# Redesigning a nanobody against a bacterial integrase

The target was a bacterial integrase, possibly just one domain of the full protein. Its binding site was a mostly helical surface that mixed hydrophobic side chains with polar and charged ones.

Target sequence: MSFDPIAATESAKKVRALRKGKNYKKRTSKLEPFRAEIAKMYTSGASLELIALHLETKHKQYAARSTILRYLHSIGVTRHG

Starting nanobody (VHH) sequence: QVQLQESGGGLVQAGGSLRLSCAASGSISSFVAMGWYRQAPGKQRELVAHSYRFGFDDYADSVKGRFTISRDNAKNTVYLQMNSLKPEDTAVYYCNAIRSRSGGGFEFYWGQGTQVTVSS

A model of the two together, with the target as the first chain:
Amino acid sequence: MSFDPIAATESAKKVRALRKGKNYKKRTSKLEPFRAEIAKMYTSGASLELIALHLETKHKQYAARSTILRYLHSIGVTRHG
Amino acid sequence: QVQLQESGGGLVQAGGSLRLSCAASGSISSFVAMGWYRQAPGKQRELVAHSYRFGFDDYADSVKGRFTISRDNAKNTVYLQMNSLKPEDTAVYYCNAIRSRSGGGFEFYWGQGTQVTVSS
């Protein structure tokens, strides 16, 4: 029974790609540690500028207003009104 | 000109309670946040609590569960109820208020401070 080194190599690549796929879906953001408080502030009516001030003041975490908004969109948080 | 006047500081035994008050010269509903900072000798001023106009209250980790910030809009006053006090809470406590500028950014207002001393 002959060994097929190409098939073995492709199988190893497939397993490695599947492992990467499982881990690639995990999102990381510098704002993720503050997800709950950012979302609560935003849906409660805080401006993006005020949220930025809060992050800097309490957590020493700097983020532009656009970065905060993009993060909120990425986690499905919106505000009407 | 906004003026903030703290009161309620003093000497208390460890485990005791104090209530700080901060009276504003105008309506406190015009501020986006009011709160308390503290500074112990030789240390940097640190945030203790913020009460945001929209109903979100926030606390430093070191005081969560022991301190409660509250508002009385009719009296234009914010309070800090301090329970289970520890010697490490000894500091000058400063009232702080934050207002949005029409052109962006924030205006910060400070009281003169009230001393809290917790003896063991």
């Amino acid at each position: 029974m002959s060994f097929d080194p190409i098939a073995a190599t492709e199988s190893a690549k497939k397993v490695r790609a599947l492992r990467k796929g499982k881990n690639y879906k995990k999102r990381t953001s510098k704002l993720e540690p503050f997800r709950a408080e950012i979302a609560k502030m935003y849906t409660s009516g805080a401006s993006l500028e005020l949220i930025a001030l809060h992050l800097e003041t309490k957590h020493k975490q700097y983020a532009a207003r656009s970065t905060i908004l993009r993060y909120l969109h990425s986690i499905g948080v919106t505000r009407h009104g | 000109q906004v003026q903030l006047q703290e009161s309620g500081g003093g000497l208390v035994q460890a485990g005791g309670s104090l209530r700080l008050s901060c009276a504003a010269s105008g309506s406190i509903s015009s501020f986006v946040a009011m709160g308390w900072y503290r500074q112990a000798p030789g240390k940097q001023r640190e945030l203790v609590a913020h009460s945001y106009r929209f109903g979100f209250d926030d606390y430093a980790d070191s005081v969560k569960g022991r301190f409660t910030i509250s508002r009385d809009n009719a009296k234009n006053t914010v309070y800090l109820q301090m329970n289970s006090l520890k010697p490490e809470d000894t500091a000058v406590y400063y009232c702080n208020a934050i207002r949005s500028r029409s052109g962006g950014g924030f205006e910060f207002y400070w009281g003169q401070g009230t001393q809290v001393t917790v003896s063991s």

The site ran from Glu37 to Lys58 of the target and included Met41, Leu50, Leu53 and His54. The nanobody met it mainly through two binding loops, CDR2 and CDR3. Residues are numbered sequentially along each chain, not by an antibody scheme.

All structures and binding effects described here were predicted rather than measured. A script chose the changes, always in the nanobody, and each design was built on and compared with the best design so far.

## Phe106→Met

In CDR3, Phe106 lay against the target's Glu49, Leu50 and Leu53. Changing it to methionine made the nanobody less likely to bind, by the model. Met106 reached the same residues, while the binder's Ile98 lost target Leu53 and its Leu47 picked up target Thr57. A flexible chain probably filled this spot less well than a flat ring.

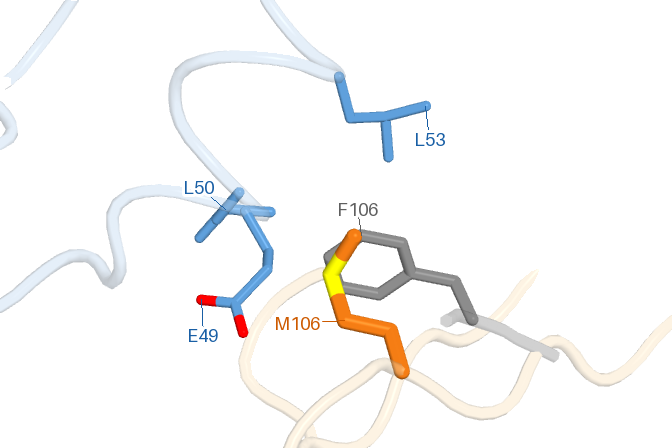
Phe106→Met, with the old side chain in gray, the new one in orange and target Glu49, Leu50 and Leu53 in blue. These views use one predicted model apiece and draw its polar contacts as dashes; the text counts only contacts that most of the models share.

## Phe56→Thr

Threonine replaced Phe56, a CDR2 residue resting on target Lys40 and Met41. The model judged binding far less likely and could not place the nanobody reliably. A short, polar side chain presumably left the methionine and the lysine's hydrocarbon stem uncovered.

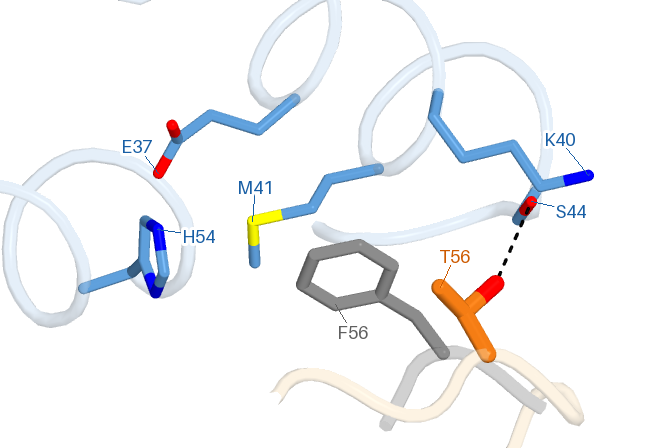
Phe56→Thr beside target Lys40, Met41 and their neighbors.

## Phe108→Asp

Phe108 in CDR3, which touched target Leu53, became aspartate. Predicted binding was much less likely, with no dependable structure for the complex. Holding a charge against leucine would cost it water and offer little in return, which may explain the drop.

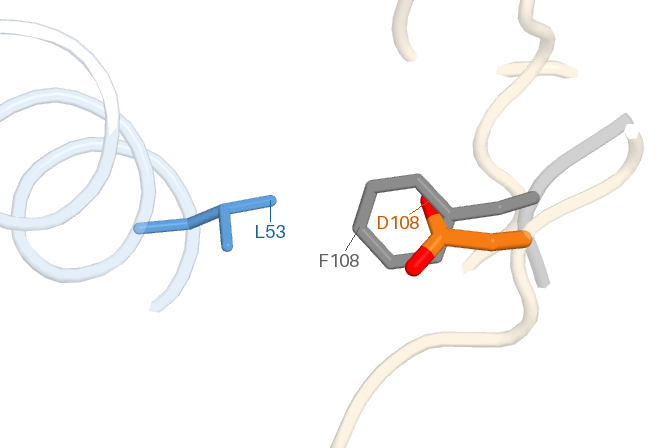
Phe108→Asp next to target Leu53.

## Phe106→Arg

This design put arginine where Phe106 had met target Glu49, Leu50 and Leu53. It came out far less likely to bind, and the model found no convincing arrangement. Although arginine could in principle pair with the glutamate, the two leucines probably made this a poor home for a charge.

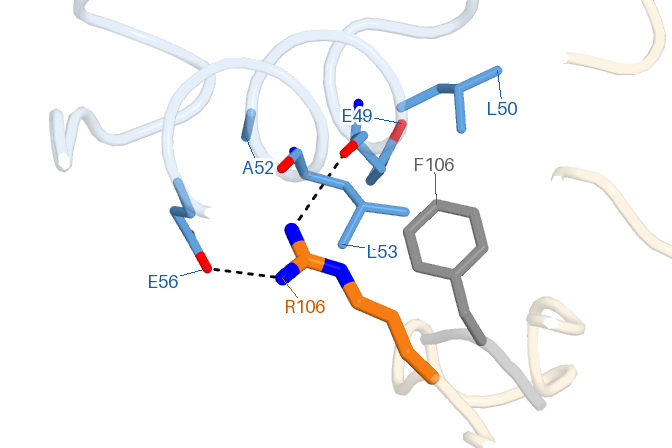
Phe106→Arg among target residues including Glu49, Leu50 and Leu53.

## Phe56→Trp and Phe106→Lys

Tryptophan replaced Phe56 over target Lys40 and Met41, while lysine replaced Phe106 over target Glu49, Leu50 and Leu53. Together they made binding far less likely in the model, leaving no trustworthy contacts to inspect. The lysine echoed the earlier arginine, but this design could not separate the two changes.

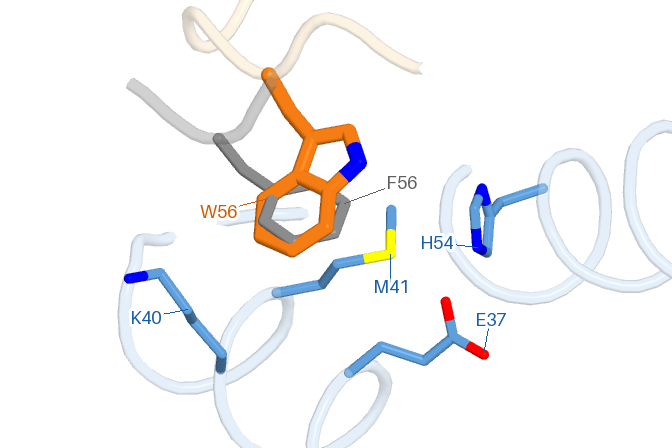
Phe56→Trp with target Glu37, Lys40, Met41 and His54.

## Tyr52→His

Tyr52 in CDR2 sat against target Met41, Leu50 and His54, and hydrogen-bonded to the last. With histidine in its place, the nanobody was predicted to be much less likely to bind, and its position became uncertain. The smaller, more polar ring may have been unable to span those partners.

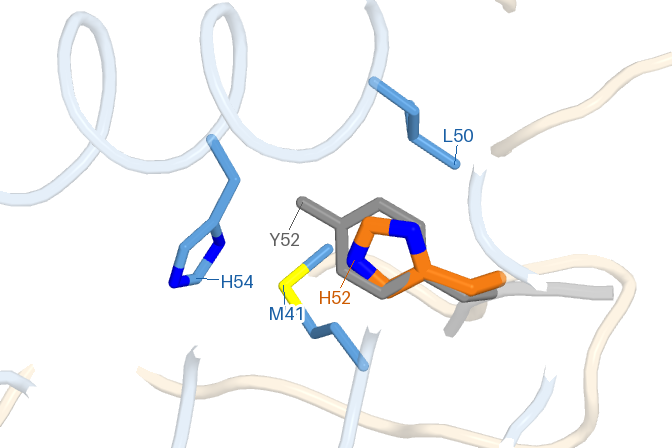
Tyr52→His facing target Met41, Leu50 and His54.

## Phe108→Pro

Proline took the place of Phe108, whose partner was target Leu53. The model rated this design less likely to bind. Pro108 made no lasting contact with the target, suggesting that a nonpolar side chain here also needed enough reach.

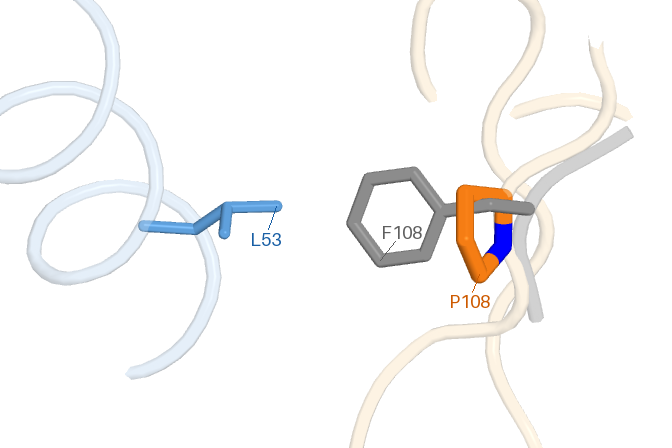
Phe108→Pro near target Leu53.

## Gly104→Arg and Phe106→Leu

Gly104, which only grazed target Glu49, became arginine, and Phe106, on target Glu49, Leu50 and Leu53, became leucine. By the model, binding was far less likely, and no clear complex emerged. Losing glycine's backbone freedom, losing the aromatic ring, or both could have been responsible.

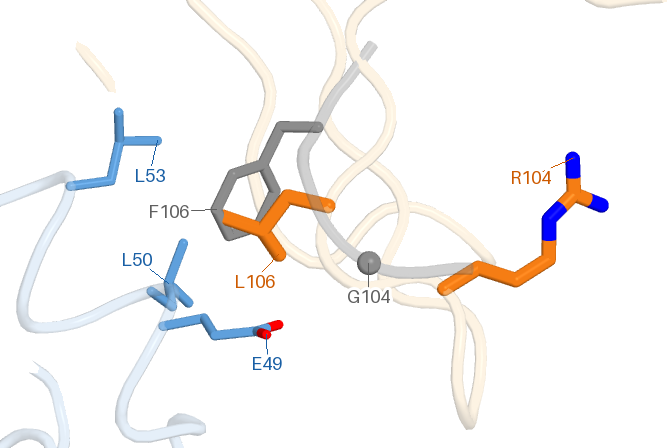
Gly104→Arg and Phe106→Leu alongside target Glu49, Leu50 and Leu53.

## Phe54→Trp

The binder's Phe54, in CDR2, nestled among target Met41, Ser44, Ala46 and Leu50. Enlarging it to tryptophan left the design less likely to bind, according to the model. Trp54 kept the other partners but lost Met41, perhaps because the wider ring could not settle as closely.

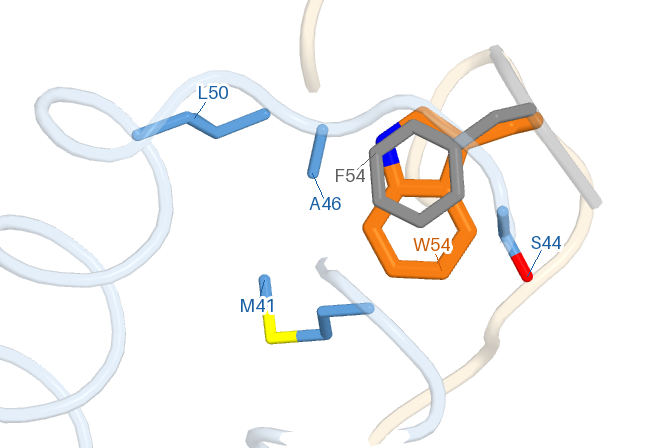
Phe54→Trp with target Met41, Ser44, Ala46 and Leu50.

## Ala33→Val and Glu107→Pro

Valine replaced Ala33 in CDR1 and proline replaced Glu107 in CDR3. Neither original residue had consistently touched the target. The model found this pair more likely to bind, and both changes were carried forward.

Val33 just brushed target Leu50, and Pro107 still had no stable partner. The binder's Phe108 gained contact with target Thr57, while its Gly105 lost a backbone hydrogen bond to target Glu49. These small differences did not clearly explain the gain. The changes may have helped shape the loops, but neither could be credited alone.

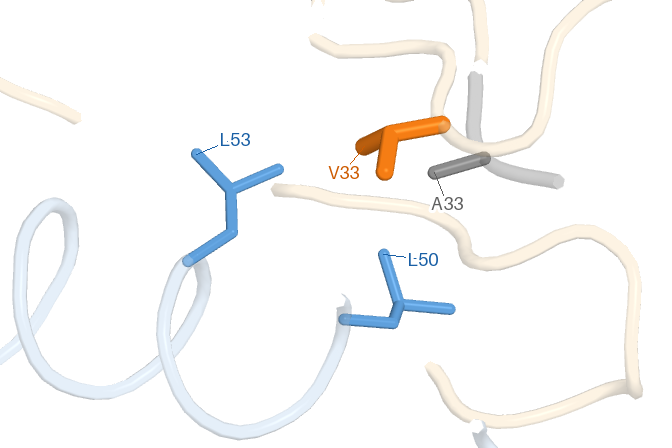
Ala33→Val near target Leu50 and Leu53.

## Phe56→Trp

Phe56, still on target Lys40 and Met41, was now changed to tryptophan by itself. Predicted binding became more likely, making this the best design so far.

The nanobody shifted, and Trp56 reached target Glu37 and His54 while keeping both old partners. The binder's Asp58 lost its contact with target His54. The broader ring probably helped by covering more surface, consistent with the poor showing of small threonine. This also pointed to Lys106 as the problem in the earlier pairing, although the backgrounds differed.

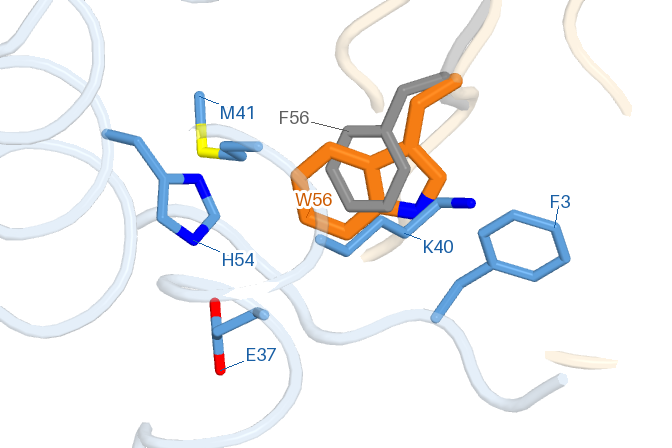
Phe56→Trp, with the old binder laid onto the new pose, near target Glu37, Lys40, Met41 and His54.

## Tyr52→Ala

Alanine replaced Tyr52, the residue bridging target Met41, Leu50 and His54. The result was far less likely to bind by the model, which gave no reliable placement. A methyl group could supply neither the ring's surface nor its hydrogen bond, the likely reason for the loss.

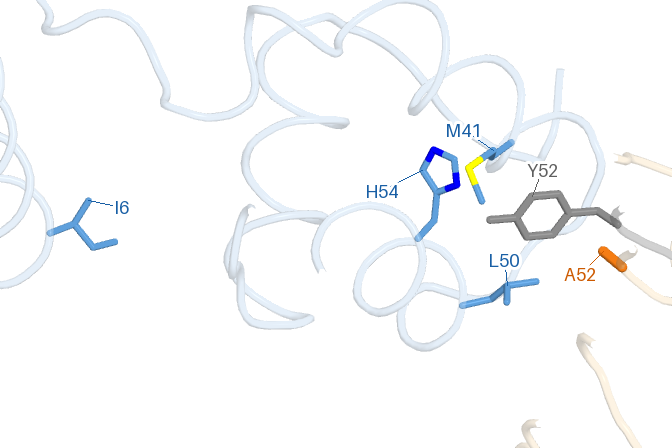
Tyr52→Ala with target Ile6, Met41, Leu50 and His54.

## Asp58→Thr

The binder's Asp58, in CDR2, formed a salt bridge with the target's Lys58 and also lay near its negatively charged Glu37. Switching to threonine made binding more likely in the model, and the change was kept.

The nanobody shifted again, with Thr58 settling against target His54. Relief from repulsion by Glu37, together with this contact, plausibly outweighed the lost salt bridge.

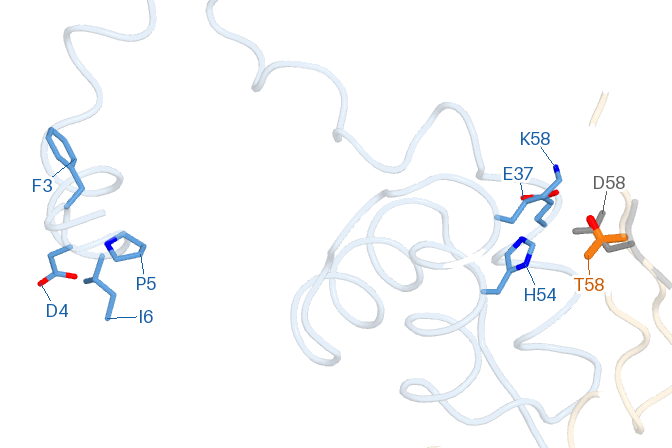
Asp58→Thr among target residues including Glu37, His54 and Lys58.

## Tyr59→Val and Phe108→Ile

Tyr59, which made a backbone hydrogen bond with target Lys58, became valine, and Phe108, on target Leu53, became isoleucine. The model considered this design much less likely to bind and could not settle on a complex. Both changes traded an aromatic ring for a smaller branched side chain, and either might have disturbed packing or loop shape.

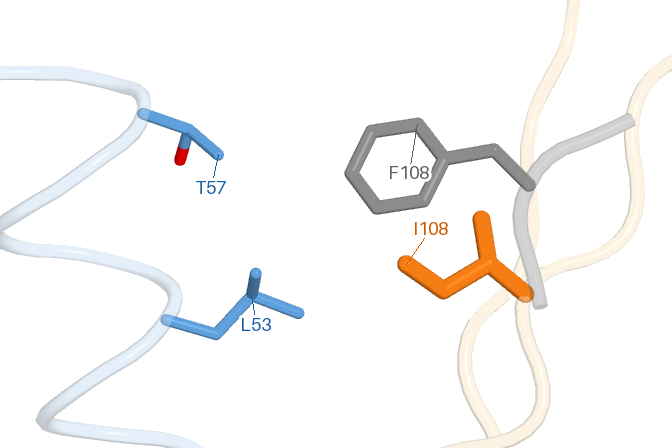
Phe108→Ile beside target Leu53 and Thr57.

## Tyr52→Phe

This change removed only the hydroxyl of Tyr52, which contacted target Met41, Leu50 and His54. Binding was predicted to be less likely. Phe52 kept all those neighbors but lacked the hydrogen bond to His54. Alongside the larger losses with histidine and alanine, this suggested that both ring and hydroxyl contributed.

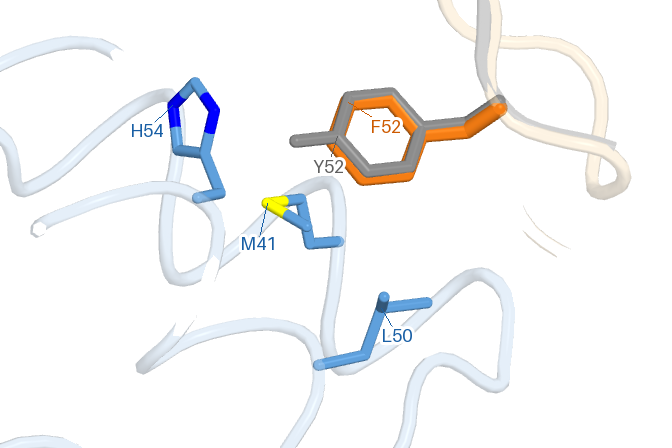
Tyr52→Phe against target Met41, Leu50 and His54.

## His50→Leu

The binder's His50, in CDR2, by now leaned on target Thr57. With leucine there, the design was far less likely to bind, by the model, and its placement was unresolved. That contact alone hardly explained so large a drop, so histidine's flat, polar ring may also have supported nearby binder residues.

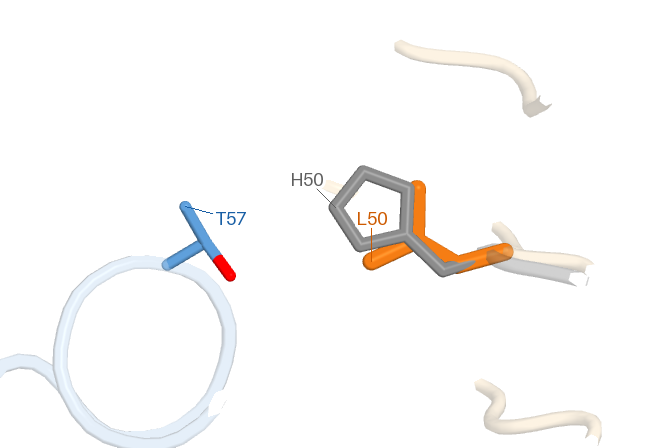
His50→Leu, with the variant laid onto the earlier design's pose, beside target Thr57.

## Phe54→Gln and Phe106→Trp

Glutamine replaced Phe54 among target Met41, Ser44, Ala46 and Leu50, and tryptophan replaced Phe106 on target Glu49, Leu50 and Leu53. The combination was predicted to be far less likely to bind.

Gln54 made no sustained contact, whereas Trp106 kept its predecessor's partners, and the binder's Asp61 gained a salt bridge to target Lys58. The loss of Phe54's contacts was the likelier cause, though neither change was tested alone.

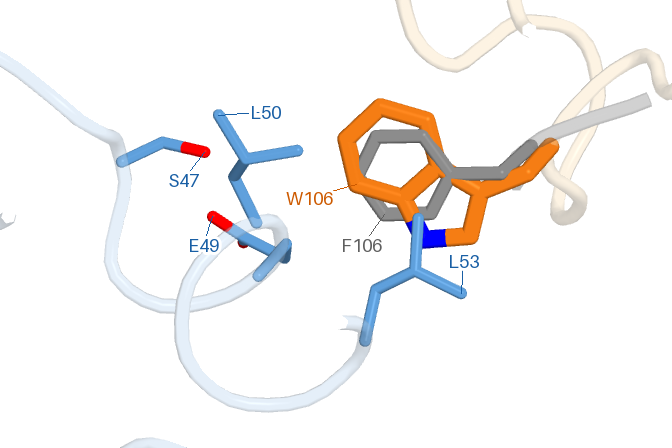
Phe106→Trp with target Ser47, Glu49, Leu50 and Leu53.

## Thr58→Val

The binder's Thr58, resting on target His54, was exchanged for similarly shaped valine. The model found it about as likely to bind, so threonine stayed.

Val58 touched target His54 and Lys58, and the binder's Asp61 formed a salt bridge with that lysine. Meanwhile, the binder's Phe54 lost target Ala46 and Leu50, and its Tyr59 lost the backbone hydrogen bond to target Lys58. Gains and losses may have cancelled, and threonine's hydroxyl seemed dispensable.

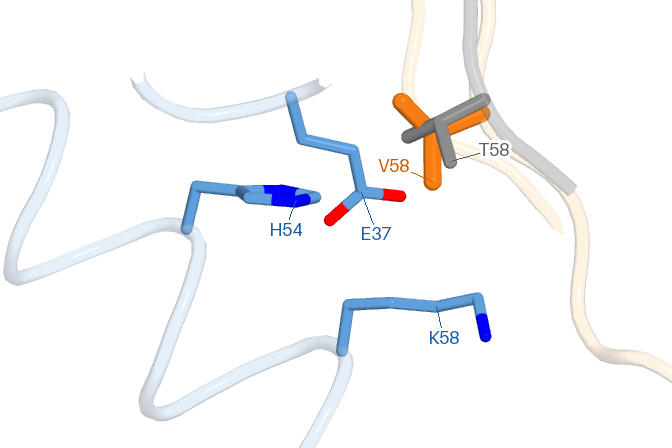
Thr58→Val near target Glu37, His54 and Lys58.

## The final design and what this target wants

The best design overall carried Ala33→Val, Phe56→Trp, Asp58→Thr and Glu107→Pro. By the model, it was far more likely to bind than the starting nanobody, and its interface was predicted with confidence.

Final sequence: QVQLQESGGGLVQAGGSLRLSCAASGSISSFVVMGWYRQAPGKQRELVAHSYRFGWDTYADSVKGRFTISRDNAKNTVYLQMNSLKPEDTAVYYCNAIRSRSGGGFPFYWGQGTQVTVSS

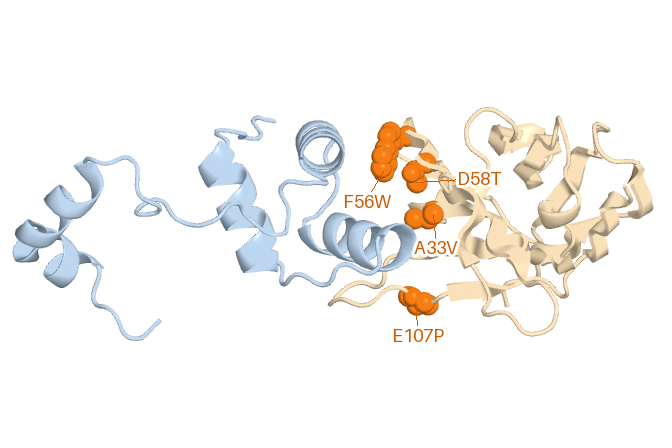
The final complex, with the target in pale blue, the binder in pale orange and the side chains that differ from the start as orange spheres.

The predictions favored aromatic side chains over the target's Met41, Leu50, Leu53 and His54, with ring size matched to each position. In the binder's CDR2, that meant tyrosine at 52 for its ring and hydrogen bond, phenylalanine rather than tryptophan at 54, and the broader tryptophan at 56. In CDR3, it meant phenylalanines at 106 and 108 against the target's leucines.

Around that core, the model preferred histidine to leucine at binder position 50, and a small, uncharged residue such as threonine or valine at binder position 58, near target Glu37. Val33 and Pro107 were favored as a pair. The predictions argued against shrinking the aromatic contacts, putting a positive charge at binder position 106, or placing a negative one at 58 or 108. At both 58 and 106, an opposite charge nearby on the target was not enough to make a charged side chain the favored choice.